# Editing an antibody Fv against a CENP-V/GFA domain protein

The starting design is an antibody Fv, a VH chain paired with a VL chain, and its target is a CENP-V/GFA domain-containing protein. At the outset, the Fv has no reliably placed position on that protein's surface. The structures and binding outcomes here are all predictions, with no experimental measurements behind them.

Target sequence: MHVTGSCHCGAIRYEAEADPARVALCHCTDCQILSGSAWRASVRVDAADFRVTGEPRVYVKTAASGTRRGQAFCGECGSGLYAFTPADPRVYAIRLGSVDQRAELPPQSQIWCDSAIPWALDVSSLPASPGQ

Starting design: VH: QVQLQQSGAEVKKPGESLKISCEASGYTFTDHSIGWVRQMPGKGLEWMGIIYPRASNTRYSPPFQGQVTITADRSITTAYLEWSSLKASDTAMYYCARSPNKDSGGGFDPWGQGTLVTVSS VL: DIQMTQSPDSLAVSLGERATINCESSQTVVNIEDGDDALAWYQQKPGQPPKLLISWASKRESGVPDRFSGSGSGTSFTLTISSLQAEDVAVYYCQQNLLVPYTFGQGTRLEIK

Predicted complex (target, then binder):
Amino acid sequence: MHVTGSCHCGAIRYEAEADPARVALCHCTDCQILSGSAWRASVRVDAADFRVTGEPRVYVKTAASGTRRGQAFCGECGSGLYAFTPADPRVYAIRLGSVDQRAELPPQSQIWCDSAIPWALDVSSLPASPGQ
Amino acid sequence: QVQLQQSGAEVKKPGESLKISCEASGYTFTDHSIGWVRQMPGKGLEWMGIIYPRASNTRYSPPFQGQVTITADRSITTAYLEWSSLKASDTAMYYCARSPNKDSGGGFDPWGQGTLVTVSS
Amino acid sequence: DIQMTQSPDSLAVSLGERATINCESSQTVVNIEDGDDALAWYQQKPGQPPKLLISWASKRESGVPDRFSGSGSGTSFTLTISSLQAEDVAVYYCQQNLLVPYTFGQGTRLEIK
């Protein structure tokens, strides 16, 4: 499946080949903080199938394993775009919210569920407005 | 020290109910899930299911869906595995194990000592 | 479900020699957020519960002897015991812990030749 995406301001754009089976939600507290949301959704793509135009900024964090992960974002608008391993950049986790085709890519799995926020697991009972 | 203490061995007849326990200590119970693993005599390890104590939700491996019930009681930091009607084929060793989380290791650790369940007519 | 296949099913190795156990997954077990392989190795001795040896494919757990090492990535993984000791006689299991159900390999019985 061919996908395209960008940061909010358009300074950084990308294209990739994405497998809809490789979309996941992460509930870890790092993802909550970095996204400013209850979870973060991403699609995995191979580096050979990923092309970026523009110059994202990179924040490096250390996973529990000791692995150092680059968090690429737009320095102008702050949009989070993807994660990768700088020491071995063979695979990218593209942030689903920046993918133009995101509505066609529902998550197929979820990870780090021990830190999932309980209310984030079901929002269907909340009062809802079609606009605003 | 983190420990999982399981209930003692059980000898049962087909059709009887059974609830075995796994009591956790030495960590914050809601920070990790508890998984259950079956090992039939002379066989390998089979992952049965898991409970997430914070949200009180469960996930089962397909062969065990509808065959067992996994629950937890947060007030006594205990997970349970329950059969409503045992079969002879349920004869096995049953282990509980603590899942990894973001802040711990990348595998199940520790494991309970195991509960031997024998179902015979 | 992710299928985990170990080889060989059983292995006899002389004391002090190298033992190699392979594990293959039906699909990648790489964690999308951290880029780590969600693969663990366990040792089970007779009458005992499994003991975690290796996590994230290659990270030795605390208290595990240096002769145990894990390698591989993606779908293909190896547990190596560099110099077999008598106490290493056990059944060894790989497990993916990326997606529920957290499936195990069928096990590899390691014996002294």

Residues are numbered sequentially along each chain, with no antibody numbering scheme. Binder residues are marked VH or VL.

## 1. VH Ala55Gly and VL Leu98Phe

The first mutant removes a methyl group in CDR-H2 and puts an aromatic ring in CDR-L3. Neither old residue has an assignable contact. The predicted effect of the pair on binding is detrimental. The Fv's placement remains uncertain, so contacts cannot explain the result, and the starting design stays.

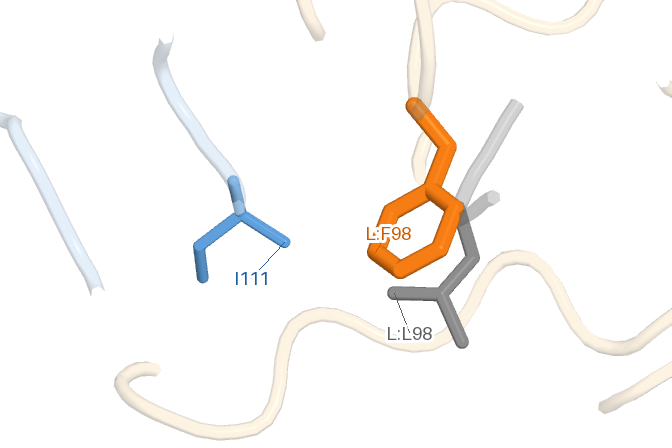
VL Leu98Phe beside target Ile111, with the old side chain in gray, the new one in orange and the target in blue. Each close-up shows one of several predicted models, with close polar atoms joined by dashes; the description keeps to bonds found in a majority of the models.

## 2. VL Glu33Asp

This edit shortens an acidic CDR-L1 side chain, whose partners are unknown, by one carbon. Computed binding verdict for VL Glu33Asp: worsened. The charge is unchanged, so reach or loop shape may matter, but there is no dependable complex to check. The glutamate stays.

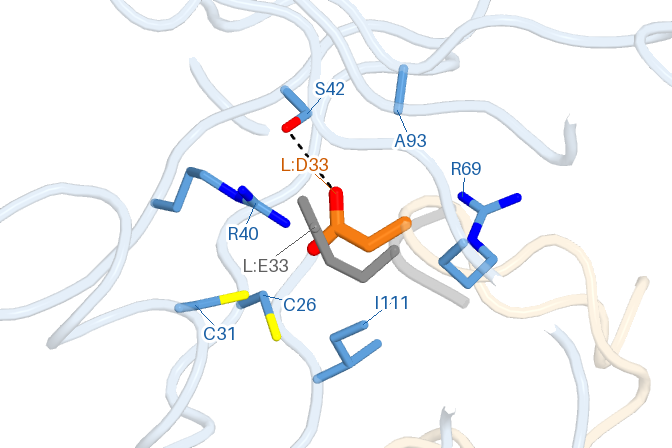
VL Glu33Asp with target residues including Cys31, Arg40, Ser42 and Arg69.

## 3. VH Ser99Thr with VL Asn31Ser, Ile32Val and Gly35Asp

CDR-H3 gains a branched side chain, while CDR-L1 has two residues trimmed and gains an acid. None of the old residues has a known partner. Swap these in and the Fv ends up a weaker predicted binder. It still finds no clear seat, and no single edit can be blamed. All four are dropped.

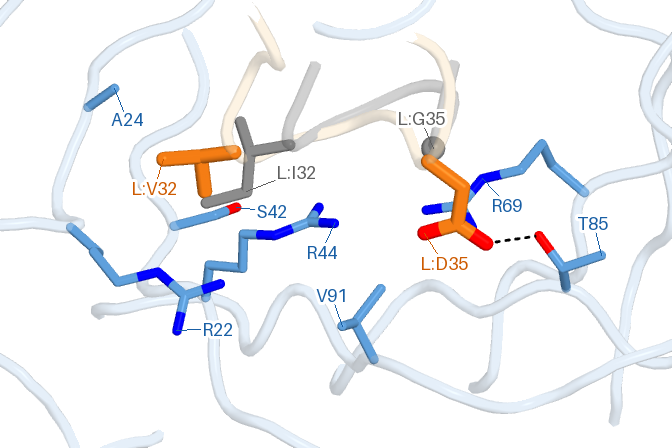
VL Ile32Val and Gly35Asp with target residues including Arg22, Ser42, Arg44 and Arg69.

## 4. VH Asp31Thr and VL Ile32Thr

Threonine replaces an acid in CDR-H1 and a hydrophobic residue in CDR-L1, neither with established contacts. The pair is predicted to be a setback. No trustworthy arrangement emerges to show why, and the starting design remains the best so far.

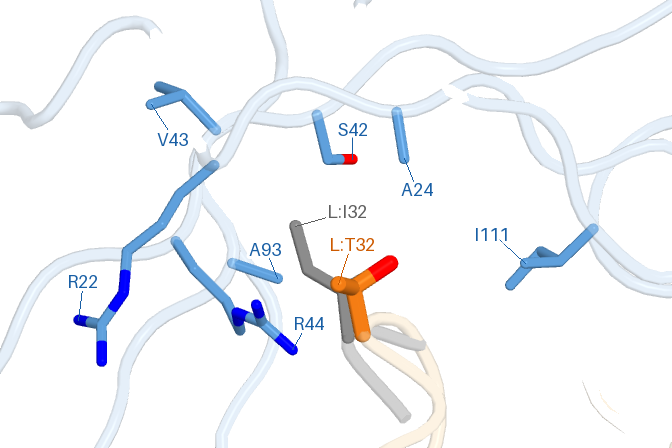
VL Ile32Thr with target residues including Ser42, Val43, Arg44 and Ala93.

## 5. VL Leu98Lys

The CDR-L3 leucine, still without a defined partner, becomes a flexible, positively charged lysine. The modelled effect on binding is unfavorable. The complex stays unresolved, leaving the cause open, and the leucine is kept.

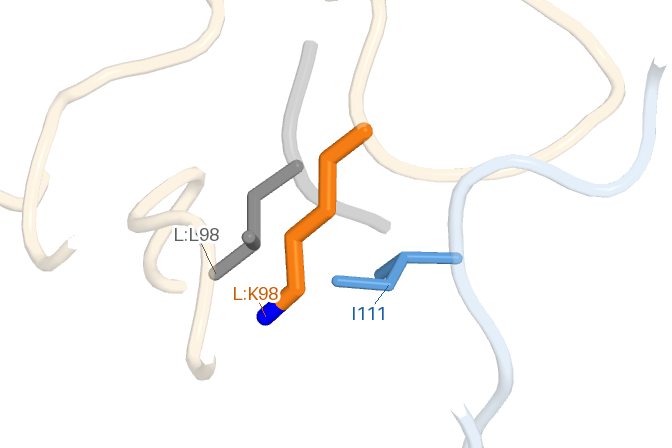
VL Leu98Lys beside target Ile111.

## 6. VH Ser33Ile, Tyr52Asn and Ser104Arg with VL Asn31Met

This mutant alters all three VH loops and CDR-L1, at positions whose contacts are undetermined. Predicted binding verdict for the set: worsened. With scattered changes and no firm placement, there is no structural explanation to offer. None is carried forward.

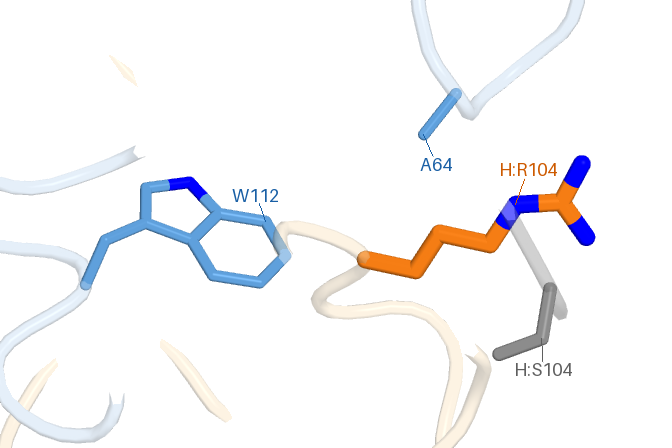
VH Ser104Arg with target Ala64 and Trp112, the old binder laid onto the new pose.

## 7. VL Thr28Gln

A CDR-L1 threonine with no assigned contact becomes a longer polar residue. Swap in VL Thr28Gln and the Fv is expected to bind about as well as the best design so far. The glutamine hydrogen-bonds to target Arg44, but this apparently adds little, perhaps because it only replaces bonds to water. The edit is not kept.

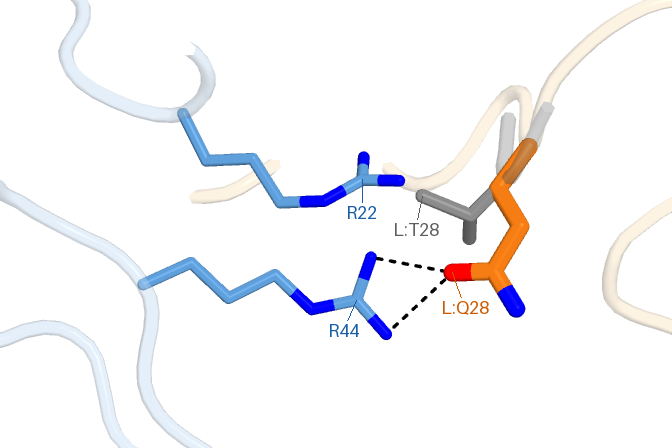
VL Thr28Gln with target Arg22 and Arg44.

## 8. VL Asn31Asp

Here a CDR-L1 amide with no known partner becomes an acid of nearly the same shape. VL Asn31Asp is predicted to be an improvement.

The Fv now has a defined seat, with VL Asp31 hydrogen-bonded to Trp112 in a target loop. A carboxylate is a strong hydrogen-bond acceptor and may anchor CDR-L1 better than the amide. Serine and methionine, tried here alongside other edits, also lack that group. This mutant becomes the best design so far.

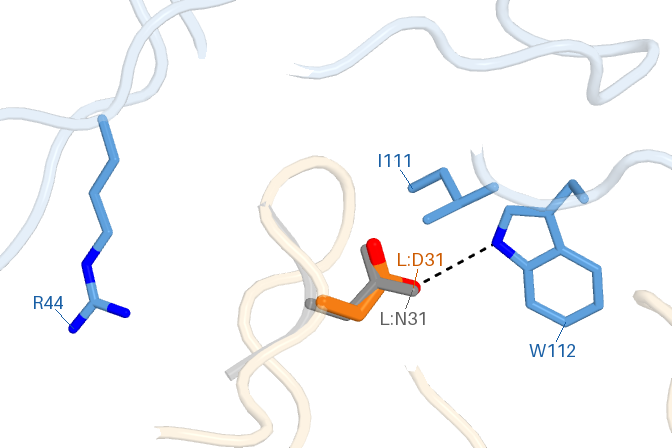
VL Asn31Asp with target Arg44, Ile111 and Trp112.

## 9. VL Asn97Tyr

VL Asn97 in CDR-L3 makes no lasting contact with the target, and this edit gives it an aromatic ring. The computed effect on binding is favorable.

The tyrosine rests against target Trp112. A tryptophan offers a broad surface for packing, which the larger ring probably reaches where asparagine falls short. The edit is carried forward.

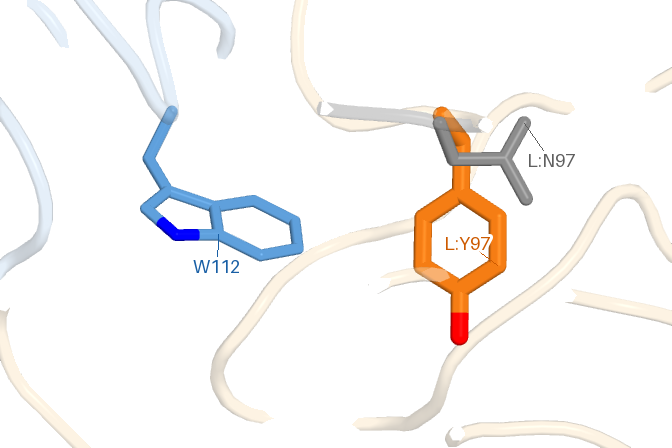
VL Asn97Tyr beside target Trp112.

## 10. VL Asp34Glu and Leu98Val

In CDR-L1, VL Asp34 forms a salt bridge with target Lys61 and lies against target Ala63. In CDR-L3, VL Leu98 packs against target Ile111. One side chain grows by a carbon and the other shrinks. Predicted binding verdict: greatly worsened.

The glutamate loses the salt bridge, instead contacting target Ala63, Ala64 and Trp112 and hydrogen-bonding to the backbone of target Ala64 and Ser65. The valine only grazes Ile111. Elsewhere, VL Trp56 leaves target Trp112, VH Lys102 leaves target Cys28, and VL Lys59 loses its bond to the target Ala64 backbone. The longer acid may disturb its neighbors while the valine weakens a hydrophobic contact, though their shares cannot be separated. Both are discarded.

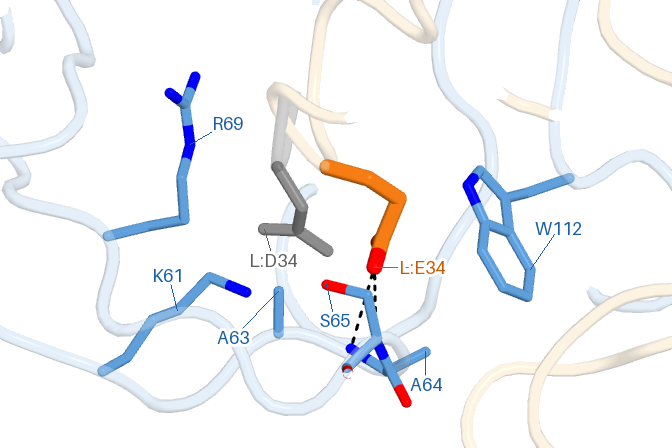
VL Asp34Glu with target Lys61, Ala63, Ala64, Ser65, Arg69 and Trp112.

## 11. VL Ile32Glu and Trp56Gln

VL Ile32 lies across target strand residues Ser42, Val43, Arg44 and Ala93, and its backbone hydrogen-bonds to target Arg69. VL Trp56, in CDR-L2, presses against target Ser65 and Trp112. Swap in glutamate and glutamine, and the Fv ends up a far weaker predicted binder.

It can no longer be placed with confidence. Removing both hydrophobic side chains at once plausibly costs too much packing, but this does not show that either edit would do so alone. Neither is kept.

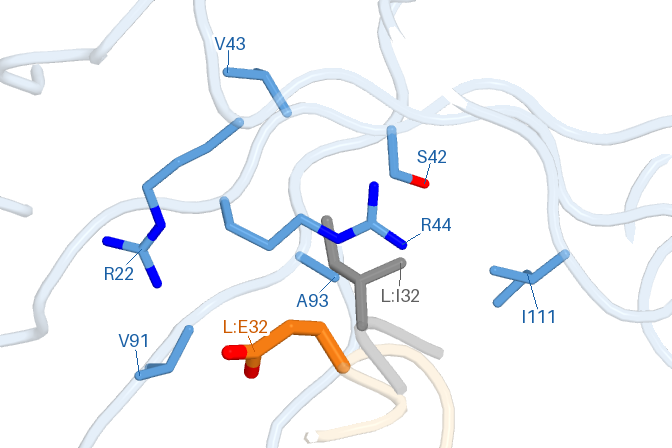
VL Ile32Glu with target residues including Arg22, Ser42, Val43, Arg44 and Ala93.

## 12. VH Ser33Gly, Arg54Lys and Asn101Ile with VL Lys59Gly

VH Ser33 in CDR-H1 hydrogen-bonds to target Asp114 through both side chain and backbone. VH Arg54 in CDR-H2 bonds to that aspartate's backbone and leans on target Pro118. VH Asn101 in CDR-H3 brushes target Trp112, and VL Lys59 in CDR-L2 bonds to the target Ala64 backbone. Together, the four edits are an expected setback.

VH Gly33 keeps only the backbone bond, VH Lys54 and Ile101 make just glancing contacts, and VL Gly59 has no stable partner. The lost hydrogen bonds probably add up, with little to replace them. The set is dropped.

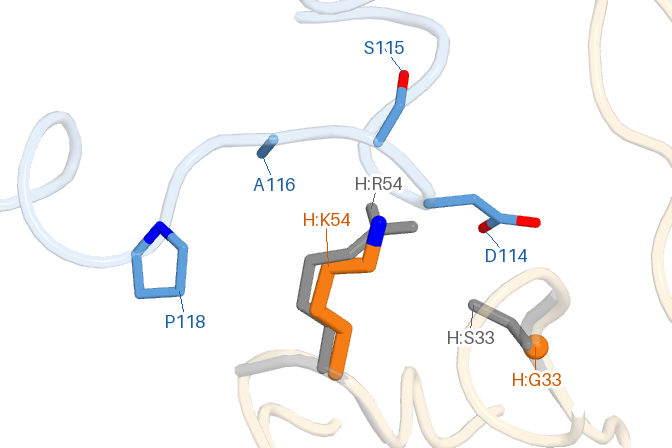
VH Arg54Lys and Ser33Gly with target Asp114, Ser115, Ala116 and Pro118.

## 13. VL Ile32Asp and Gly35Asp

Two more acids enter CDR-L1. They replace VL Ile32, which covers the target strands around Arg44, and VL Gly35, which scarcely reaches target Arg69. The predicted effect on binding is favorable.

VL Asp32 forms salt bridges with target Arg22 and Arg44, still packs against Arg44 and keeps the backbone bond to Arg69. VL Asp35 pairs with target Arg44 and Arg90. Matching this positive patch seems to outweigh the lost isoleucine packing and a lost contact between VL Glu33 and target Cys26.

Acids at these positions also appear in mutants 3 and 11, which fare worse, so side-chain length or the accompanying residues probably matter too. The two aspartates share the credit and are carried forward.

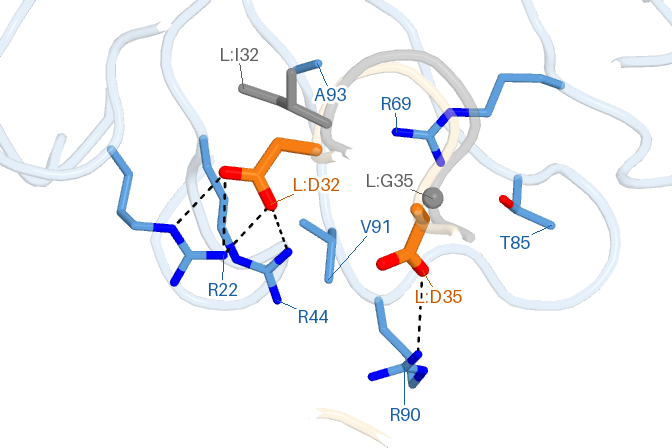
VL Ile32Asp and Gly35Asp with target residues including Arg22, Arg44, Arg69 and Arg90.

## 14. VH Ala55Pro and VL Asp34Glu

VH Ala55 sits against target Pro118, while VL Asp34 still pairs with target Lys61 and touches target Ala63. Changing them to proline and glutamate is predicted to be a large setback.

The proline keeps the Pro118 contact, but the glutamate again abandons Lys61 for target Ala64, Ser65 and Trp112. VL Asp35 trades target Arg44 for Arg69. VH Ser99 gains a hydrogen bond to target Asp114, and VH Asp103 loses both its bond to target Thr29 and its proximity to target Asp30.

The same glutamate shift accompanies the large drop in mutant 10, making VL Asp34Glu the main suspect, although it is never tested alone. Both edits are rejected.

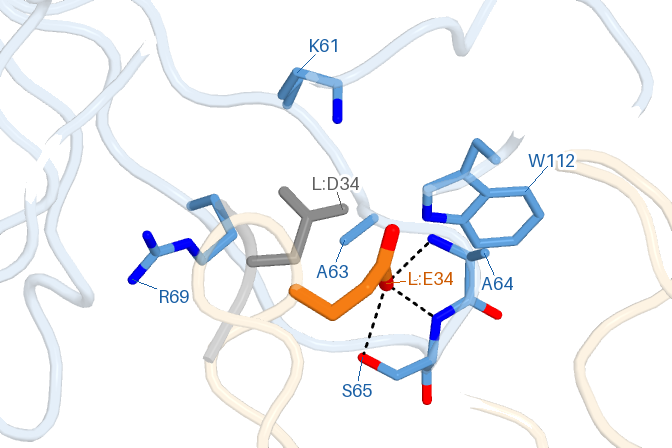
VL Asp34Glu among target Lys61, Ala63, Ala64, Ser65, Arg69 and Trp112.

## 15. VH Arg59Trp, Asn101Pro, Asp103Ser and Ser104Leu

VH Arg59 in CDR-H2 skims target Gln110 and Cys113. In CDR-H3, VH Asn101 and Ser104 lightly touch target Asp114 and Ala64, respectively. VH Asp103 packs against and hydrogen-bonds to target Thr29, close to the like charge of target Asp30. Computed binding verdict for the four edits: improved.

VH Trp59 settles against target Cys113. VH Ser103 and Leu104 make only faint contacts, and VH Pro101 has no steady one. VH Tyr52 gains packing against target Ser115 and VH Asn57 bonds to the target Ala116 backbone, while VH Ser33 loses its backbone bond to target Asp114. A closer fit along this target loop and less repulsion near Asp30 are both plausible reasons. All four edits are kept.

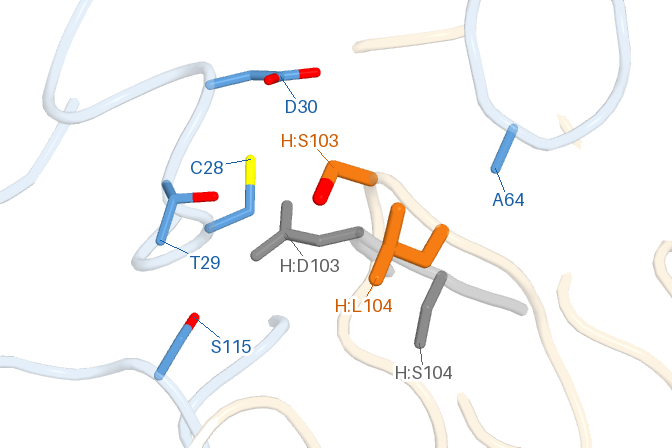
VH Asp103Ser and Ser104Leu with target Cys28, Thr29, Asp30, Ala64 and Ser115.

## What this target wants from a binder

Mutant 15 is the best design overall, with a confidently modelled interface and far better predicted binding than the start. It combines VL Asn31Asp, Ile32Asp, Gly35Asp and Asn97Tyr with VH Arg59Trp, Asn101Pro, Asp103Ser and Ser104Leu.

Final design: VH: QVQLQQSGAEVKKPGESLKISCEASGYTFTDHSIGWVRQMPGKGLEWMGIIYPRASNTWYSPPFQGQVTITADRSITTAYLEWSSLKASDTAMYYCARSPPKSLGGGFDPWGQGTLVTVSS VL: DIQMTQSPDSLAVSLGERATINCESSQTVVDDEDDDDALAWYQQKPGQPPKLLISWASKRESGVPDRFSGSGSGTSFTLTISSLQAEDVAVYYCQQYLLVPYTFGQGTRLEIK

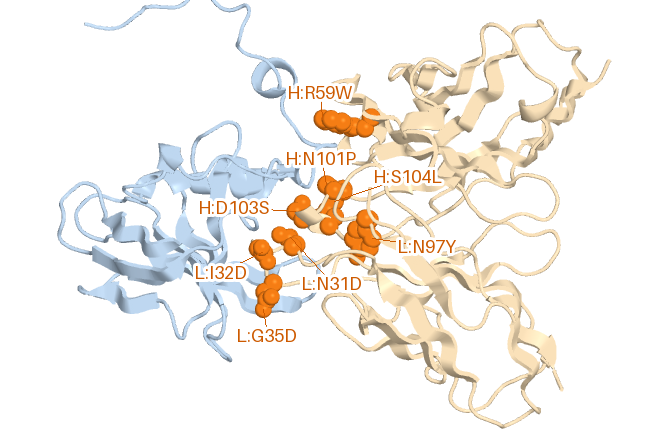
The whole final complex, with the target in pale blue, the binder in pale orange and side chains that differ from the start as orange spheres.

The predictions favor an acidic CDR-L1 facing the target's basic residues. VL Asp32 pairs with target Arg22 and Arg44, VL Glu33 with target Arg40 and Arg95, VL Asp34 with target Lys61, and VL Asp35 with target Arg44. VL Asp36 adds hydrogen bonds to target Ser65 and Thr67.

They also favor enclosing target Trp112, with a hydrogen-bond acceptor at VL Asp31, aromatic rings at VL Trp56 and Tyr97, and further packing from VL Ala38 and VH Lys102. Next door, hydrophobic VL Leu98 covers target Ile111. The target stretch from Cys113 to Pro118 takes packing from VH Tyr52, Ala55 and Trp59, and hydrogen bonds from VH Ser33 and Asn57.

The predictions argue against shortening VL Glu33 or putting lysine in place of VL Leu98. Combined edits suggest also avoiding a longer acid at VL Asp34, the loss of VL Trp56, the removal of hydrogen bonds to target Asp114, and a negative charge beside target Asp30. On this surface, the favored side chains match their partners in reach as well as charge.